Target, a DUF5626 domain-containing protein from Bacilli: MKKLVFILGCFTIFCFGAKEVQAAETIVLTENTVIYDLEQGGLQQFEVENDLGESYIIIVEKEPQFLLAASSVSNGTYKITKERTLQWKASYKIDVSNNKITRAHSGSATAYTGSFKSLLLKVDSSTQATYYLKRTLLGLESSINLRAKLSGSSIAVTY

Starting minibinder, 65 residues: DLEEIREFFRLYRREQERVRRRLRRAGASEAESRAMMEVMFQEMMDIFARLMRRLRRRARREGLQ

The two are predicted to dock like this:
Amino acid sequence: MKKLVFILGCFTIFCFGAKEVQAAETIVLTENTVIYDLEQGGLQQFEVENDLGESYIIIVEKEPQFLLAASSVSNGTYKITKERTLQWKASYKIDVSNNKITRAHSGSATAYTGSFKSLLLKVDSSTQATYYLKRTLLGLESSINLRAKLSGSSIAVTY
Amino acid sequence: DLEEIREFFRLYRREQERVRRRLRRAGASEAESRAMMEVMFQEMMDIFARLMRRLRRRARREGLQ
Repeated sequence: MKKLVFILGCFTIFCFGAKEVQAAETIVLTENTVIYDLEQGGLQQFEVENDLGESYIIIVEKEPQFLLAASSVSNGTYKITKERTLQWKASYKIDVSNNKITRAHSGSATAYTGSFKSLLLKVDSSTQATYYLKRTLLGLESSINLRAKLSGSSIAVTY
Repeated sequence: DLEEIREFFRLYRREQERVRRRLRRAGASEAESRAMMEVMFQEMMDIFARLMRRLRRRARREGLQ
């Protein structure tokens, strides 16, 4: 009984400390990342510009849940959209359960100029999914990788 | 390489025609068409600048100026 109570106590402290460490690491992530707050939820929209002066719109939206009793606030399906105005738009969905990405699905990509040469939607790990896209315009190929990184408190989307 | 530059502008003219046809079919207004063509021009300029930097680096490596 004494050893079981100690192990449970260590587990609780470890989980609490891990959340704080993950939050700190999220704060020091690159400038070209937007942070979706899982506790706020809903639809969050970001208008950003990268180091090359390229402007993007990123939308992350938690989809409505039809179940009355969700086991965790962060459990659900999230739609991730990245758009470069008048050039292209791409989106996909991830399913999140117990702080893990369990599935990536419903990929959609539209090129208003140029074309998409290849499309691959993948769950890279239990905490990362990427829509690997290659766009061709005027003979040049570019990589458009719409990546989502899950932490205990957020989804970080790269741009 | 002059052939790469020539091909680049051929592709640009072809893409312009494709987009103009799409805009006409969609019933785009004059303002909407102008905005799309300006975006295409900016895309073209960005890609062309990258192409020219690559060609200059190749020329320096090969002793061509």

The site spans target strands and loops: Leu86 and Gln87, the Tyr112 to Gly114 loop, and the stretch from Arg135 to Ser142, which carries Leu137, Leu138 and Leu140. Two binder helices lie against it, with the binder's Phe8, Leu11, Tyr12, Met44 and Ile47 gathered around target Leu138.

None of these binders has been made or tested, so all structures and binding effects are predictions. Each trial is compared with the baseline, the best design so far, beginning with the sequence above.

## Trial 1: V39M

The predicted call on V39M is reduced binding. Val39, on binder helix 2, rests against the target's Leu86 and Gln87, whereas the methionine variant cannot be placed reliably on the target. A compact side chain may fit here more easily than a long one, and valine stays.

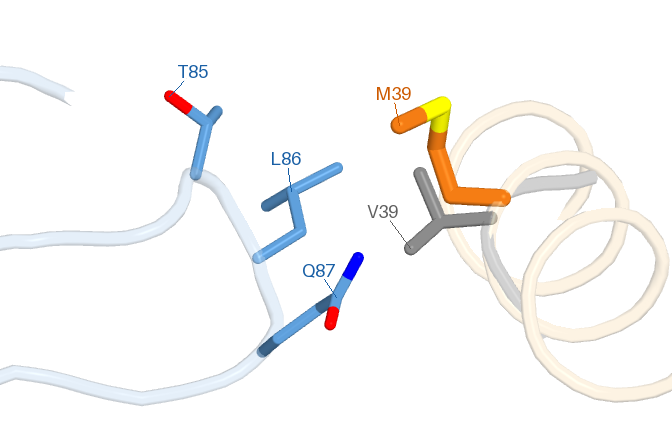
V39M overlaid on the baseline pose near Thr85, Leu86 and Gln87, with the old side chain gray, the new one orange and target residues blue. Dashes in these pictures mark polar contacts in a single prediction; the text counts only contacts that most of the models share.

## Trial 2: E15M

Predicted affinity for the E15M variant goes down. On helix 1, Glu15 hydrogen-bonds to the backbone of target Gly114 and touches Leu137. Methionine offers similar reach without the carboxylate, so losing that bond is a plausible cause, although the variant's pose is too uncertain to confirm it.

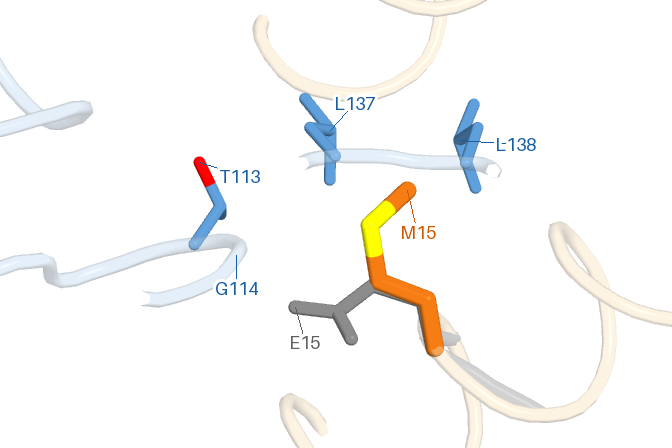
E15M superimposed on the baseline pose, with target Thr113, Gly114, Leu137 and Leu138.

## Trial 3: R22F

Evaluated computationally, R22F hurts binding. Arg22 reaches from helix 1 to hydrogen-bond with the backbone of target Tyr112. A phenyl ring cannot donate that bond, which may be why no convincing complex emerges. The baseline keeps arginine.

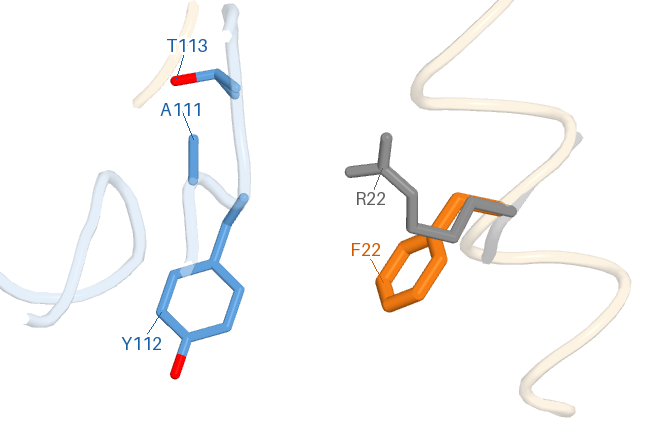
R22F laid over the baseline pose beside target Ala111, Tyr112 and Thr113.

## Trial 4: M44L

Under M44L, modelled affinity moves downward. Met44 on helix 2 belongs to the cluster around target Leu138. Leucine is also hydrophobic, but it is shorter and branched, and the variant has no dependable pose. Shape probably matters here as well as greasiness.

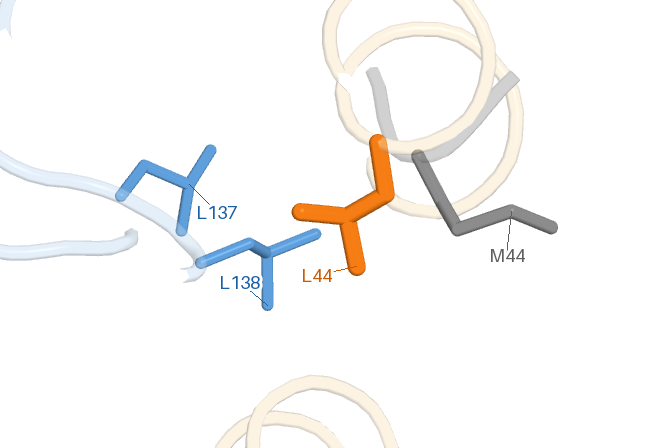
M44L placed on the baseline pose next to target Leu137 and Leu138.

## Trial 5: Y12E

Per the model, Y12E probably lowers affinity for the target. Tyr12 on helix 1 lies against target Leu138. Where the glutamate would sit is unresolved, but trading a broad aromatic surface for a charge likely leaves that leucine poorly covered.

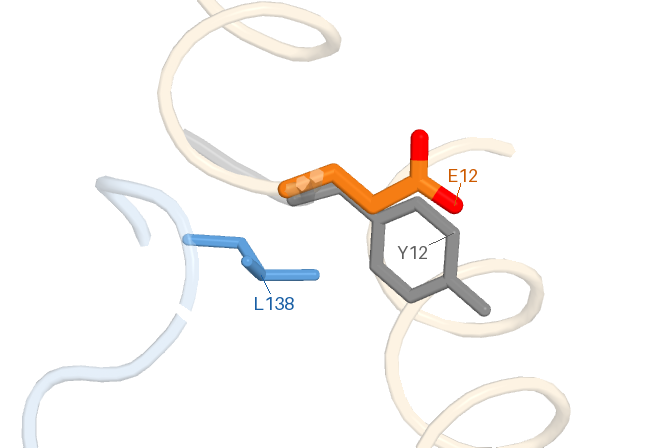
Y12E and target Leu138, with the variant overlaid on the baseline pose.

## Trial 6: L11Y

Binding-wise, the L11Y variant is predicted to be impaired. Leu11 is another helix 1 partner of target Leu138. The larger, stiffer tyrosine may crowd the cluster, though there is no trustworthy pose in which to check for a clash. Leucine stays.

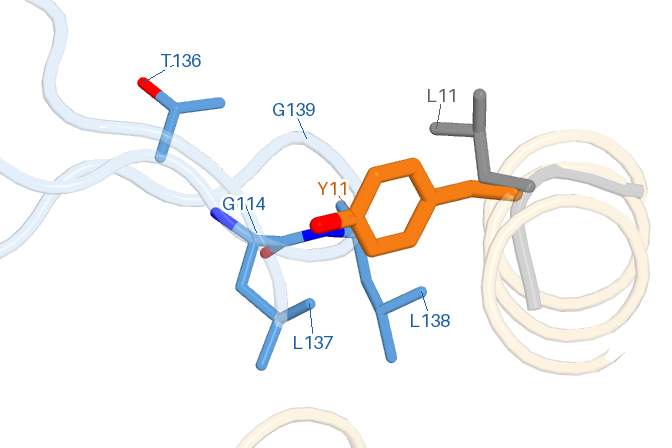
L11Y superimposed on the baseline pose near target Gly114 and Thr136 through Gly139.

## Trial 7: R22W

For R22W, the prediction is reduced binding. Arg22's bond to the target's Tyr112 backbone is again at stake, and the variant's placement is again uncertain. With two aromatics faring worse, this position seems to prefer a long, flexible hydrogen-bond donor to a ring.

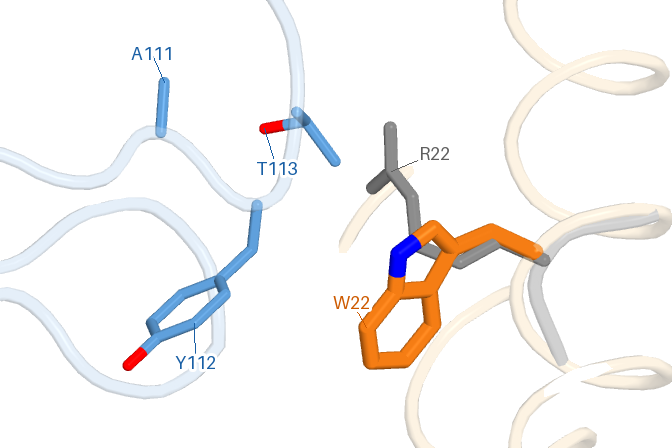
R22W set on the baseline pose, with target Ala111, Tyr112 and Thr113.

## Trial 8: I47Q

Predicted affinity for the I47Q variant goes up sharply. Ile47 on helix 2 touches target Leu137, Leu138 and Leu140. Glutamine gives up Leu138, stays against the other leucines and hydrogen-bonds to the Leu137 backbone. Elsewhere, binder Arg50 gains a bond to the backbone of target Glu141, while binder Glu15 loses touch with Leu137.

Even a leucine-rich patch has polar backbone groups, and glutamine can reach them while packing with its stem. The gain could reflect the new bonds, relief from isoleucine's branching, or both. I47Q joins the baseline.

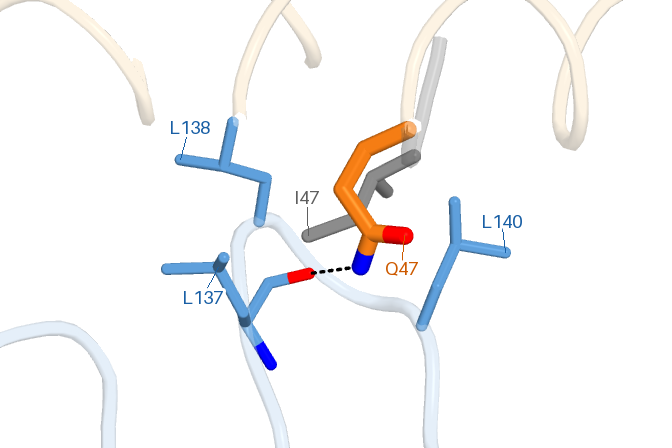
I47Q among target Leu137, Leu138 and Leu140, with the old binder overlaid on the new pose.

## Trial 9: L51M

In the calculation, L51M neither helps nor hurts binding appreciably. Either side chain at this helix 2 position only grazes target Leu140. Binder Arg18 picks up a hydrogen bond to the target's Gly114 backbone without evident benefit, so the baseline keeps leucine.

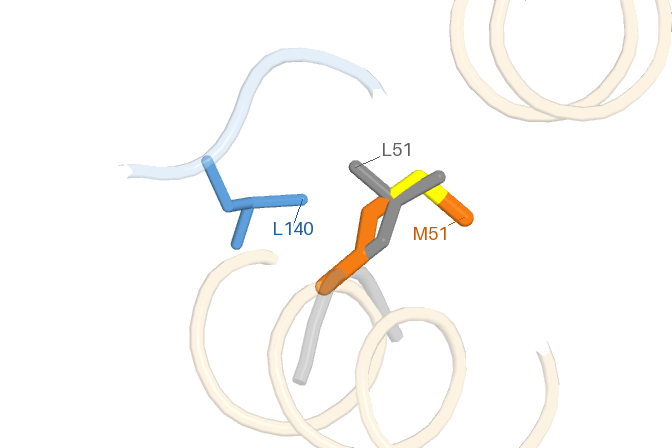
L51M beside target Leu140.

## Trial 10: Q47M

Under Q47M, expected affinity hardly moves. Methionine loses the bond to the target's Leu137 backbone and lies against Leu137, Leu138 and Leu140, the same partners isoleucine has in the starting design.

That bond is therefore unlikely to be the whole explanation for trial 8. Glutamine and methionine are both longer than isoleucine and lack its branch near the backbone, which suggests that reach and flexibility matter. Gln47 stays.

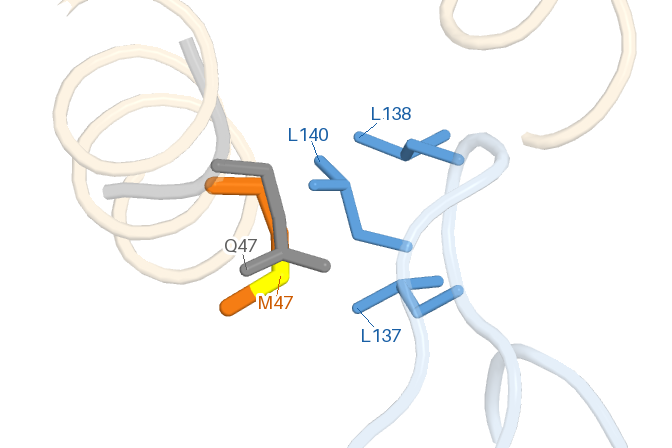
Q47M with target Leu137, Leu138 and Leu140.

## Trial 11: E15V

According to the model, E15V probably lowers affinity a great deal. In the current baseline, Glu15 leans on target Thr113 and bonds to the Gly114 backbone. The valine variant finds no reliable pose, perhaps because its side chain is short, cannot hydrogen-bond and is less comfortable in a helix.

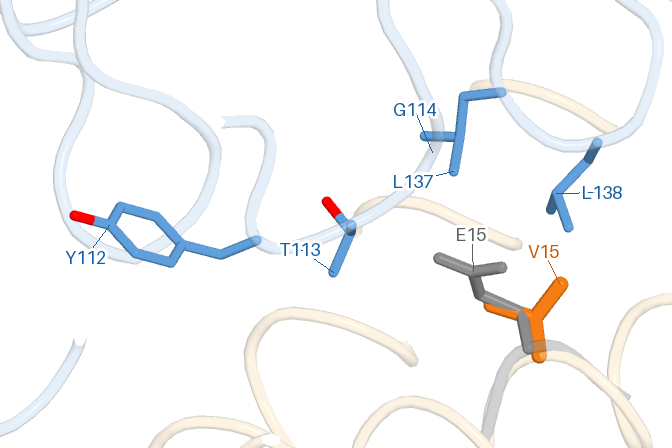
E15V overlaid on the baseline pose near target Tyr112 through Gly114, Leu137 and Leu138.

## Trial 12: E43I

Predicted binding of the E43I variant is severely impaired. From helix 2, Glu43 forms a salt bridge with target Arg135, hydrogen-bonds to Thr113 and sits against Gln87 and Leu137. Isoleucine can supply neither polar interaction, a likely reason for the drop, and the variant's binding mode is unclear.

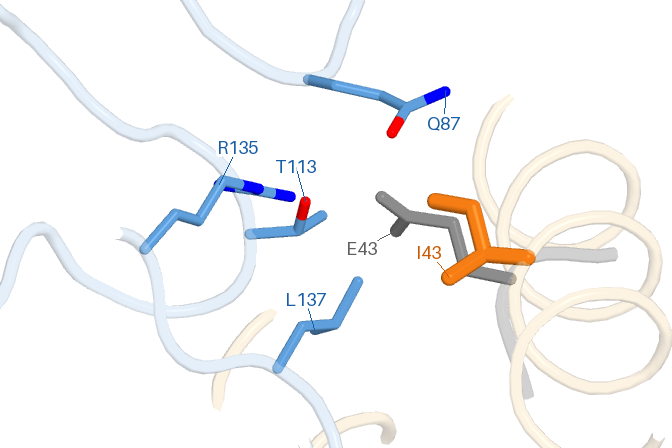
E43I amid target Gln87, Thr113, Arg135 and Leu137.

## Trial 13: E15K

The computed call on E15K is greatly reduced binding. Lysine reverses the charge and cannot accept a hydrogen bond from the target's Gly114 backbone as glutamate can, and no credible pose results. Together with methionine and valine, it points to a need for the carboxylate that length alone does not meet.

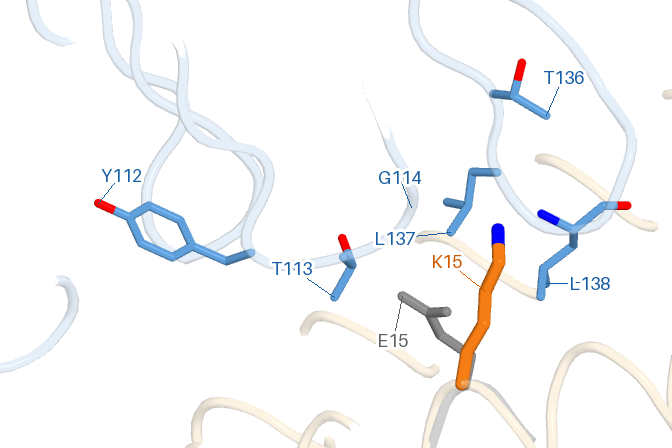
E15K laid over the baseline pose, with target Tyr112 through Gly114 and Thr136 through Leu138.

## Trial 14: A59M

Predicted affinity for the A59M variant stays about the same. Position 59 lies far along helix 2, where neither residue makes lasting contact with the target. Binder Met36 gains a contact with target Tyr112 to no clear effect, and the replacement is not carried forward.

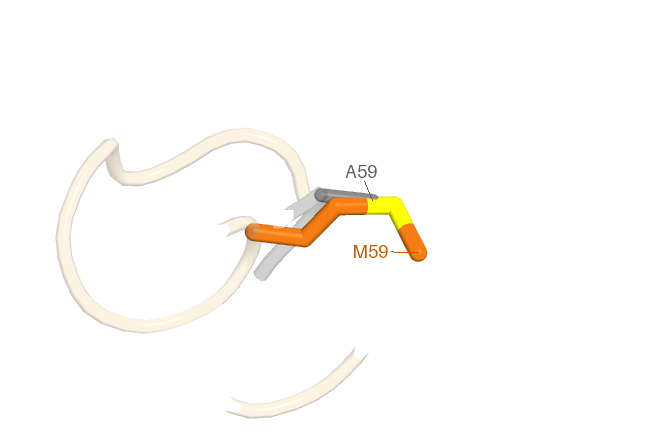
A59M, with no target residue near enough to draw.

## Trial 15: M36Q

When modelled, M36Q helps binding. Met36 on helix 2 rests on target Leu86. Glutamine preserves that contact and adds a hydrogen bond to the same residue's backbone. An amide of similar length plausibly anchors this part of the helix by satisfying an exposed backbone group in the loop. The baseline now carries M36Q and I47Q.

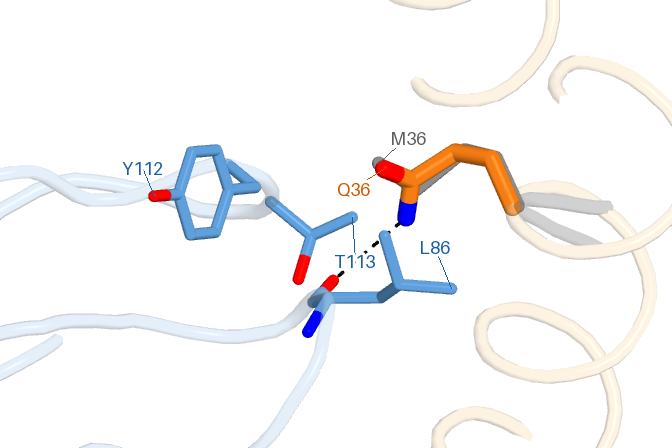
M36Q near target Leu86, Tyr112 and Thr113, with the old binder superimposed on the new pose.

## Trial 16: R54I

With R54I, computed affinity barely shifts. Arginine and isoleucine both just brush target Leu140 from helix 2. Binder Arg18 gains a bond to the target's Gly114 backbone, while binder Phe8 loses a baseline contact with Leu140. These changes may cancel or simply be minor, and Arg54 stays.

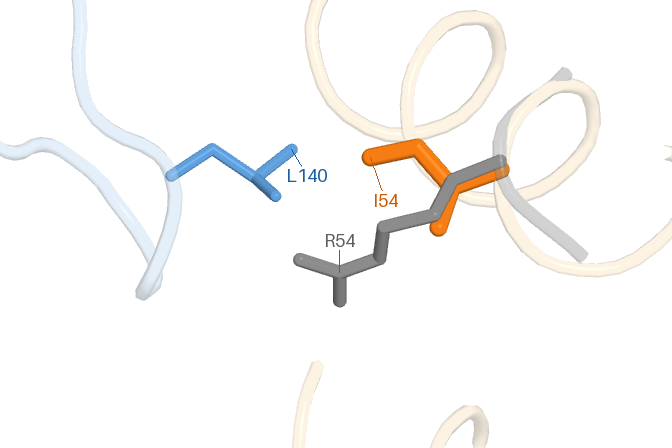
R54I next to target Leu140.

## Trial 17: F8M

Per the model, F8M probably does little to affinity. Phe8 on helix 1 covers target Leu138 and Leu140, and methionine does the same. Hydrophobic bulk seems sufficient here, with or without a ring. The baseline keeps phenylalanine.

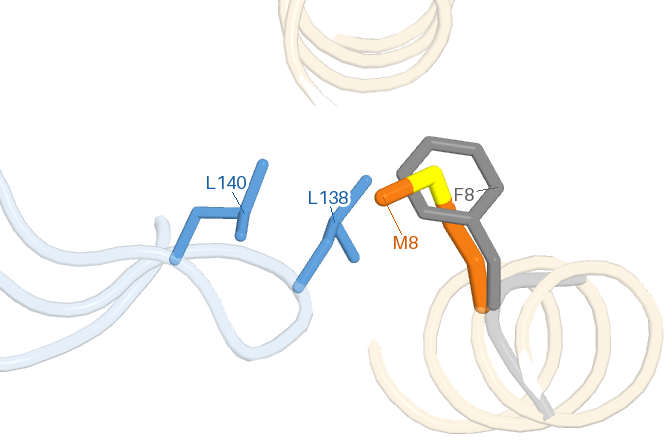
F8M with target Leu138 and Leu140.

## Trial 18: R50K

Binding-wise, the R50K variant is predicted to be essentially unchanged. Arg50 on helix 2 lies along target Leu140 and bonds to the Glu141 backbone, whereas lysine only skims Leu140 and Ser142. Binder Gln47 gains a bond to the Leu140 backbone, which may compensate. Arginine stays, though its bond looks dispensable.

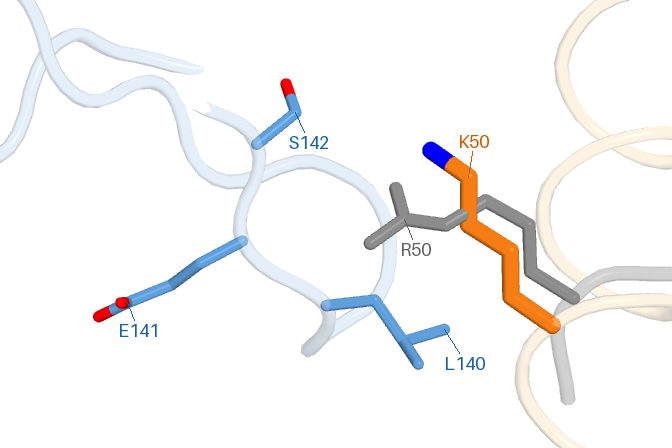
R50K alongside target Leu140, Glu141 and Ser142.

## Trial 19: E43T

The prediction for E43T is reduced binding. Threonine retains contact with target Leu137 but loses Gln87, the Thr113 hydrogen bond and the Arg135 salt bridge. Binder Glu15 now touches Leu137, and binder Phe8 comes off Leu140. Although polar, threonine presumably lacks the reach and charge to stand in for glutamate, so the baseline holds.

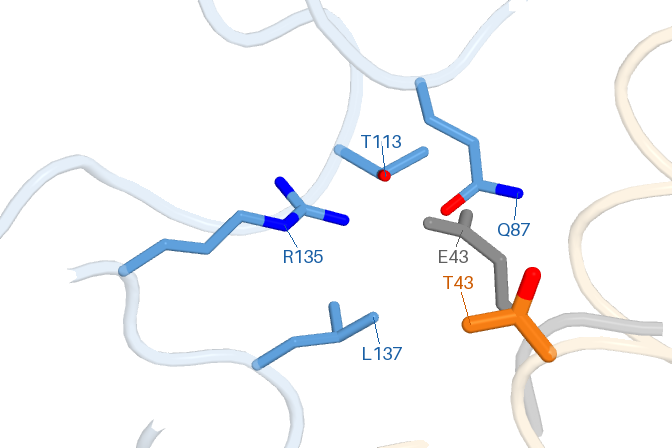
E43T with target Gln87, Thr113, Arg135 and Leu137.

## What the target wants

The best design carries M36Q and I47Q and is predicted to bind far better than the start: DLEEIREFFRLYRREQERVRRRLRRAGASEAESRAQMEVMFQEMMDQFARLMRRLRRRARREGLQ

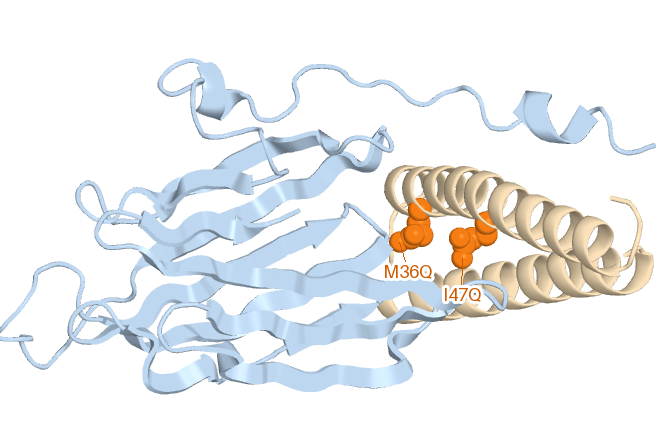
The whole final complex, with the target pale blue, the binder pale orange and the binder's Gln36 and Gln47 side chains as orange spheres.

The predictions favor a hydrophobic cup around target Leu138, built from the binder's Phe8, Leu11, Tyr12 and Met44. Position 8 accepts methionine, but tyrosine at 11, glutamate at 12 and even leucine at 44 are best avoided. On helix 2, compact Val39 suits target Leu86 and Gln87 better than methionine does, while Met40 covers target Thr113 and has not been varied.

Around that cup, they favor long polar side chains, many of which reach the target's backbone. Binder Glu15 bonds to Gly114, binder Arg22 to Tyr112 and binder Gln36 to Leu86, while binder Glu43 pairs with the target's Arg135 and Thr113. Every replacement tried for either glutamate lowers predicted affinity, as do both aromatics at 22.

Binder position 47 appears to need a long, flexible side chain against target Leu137 and Leu140, so glutamine or methionine is preferable to isoleucine. The replacements tried at 50, 51, 54 and 59 make little predicted difference. An extra hydrogen bond in a model does not guarantee a gain, so judge each one together with the fit of the side chain that makes it.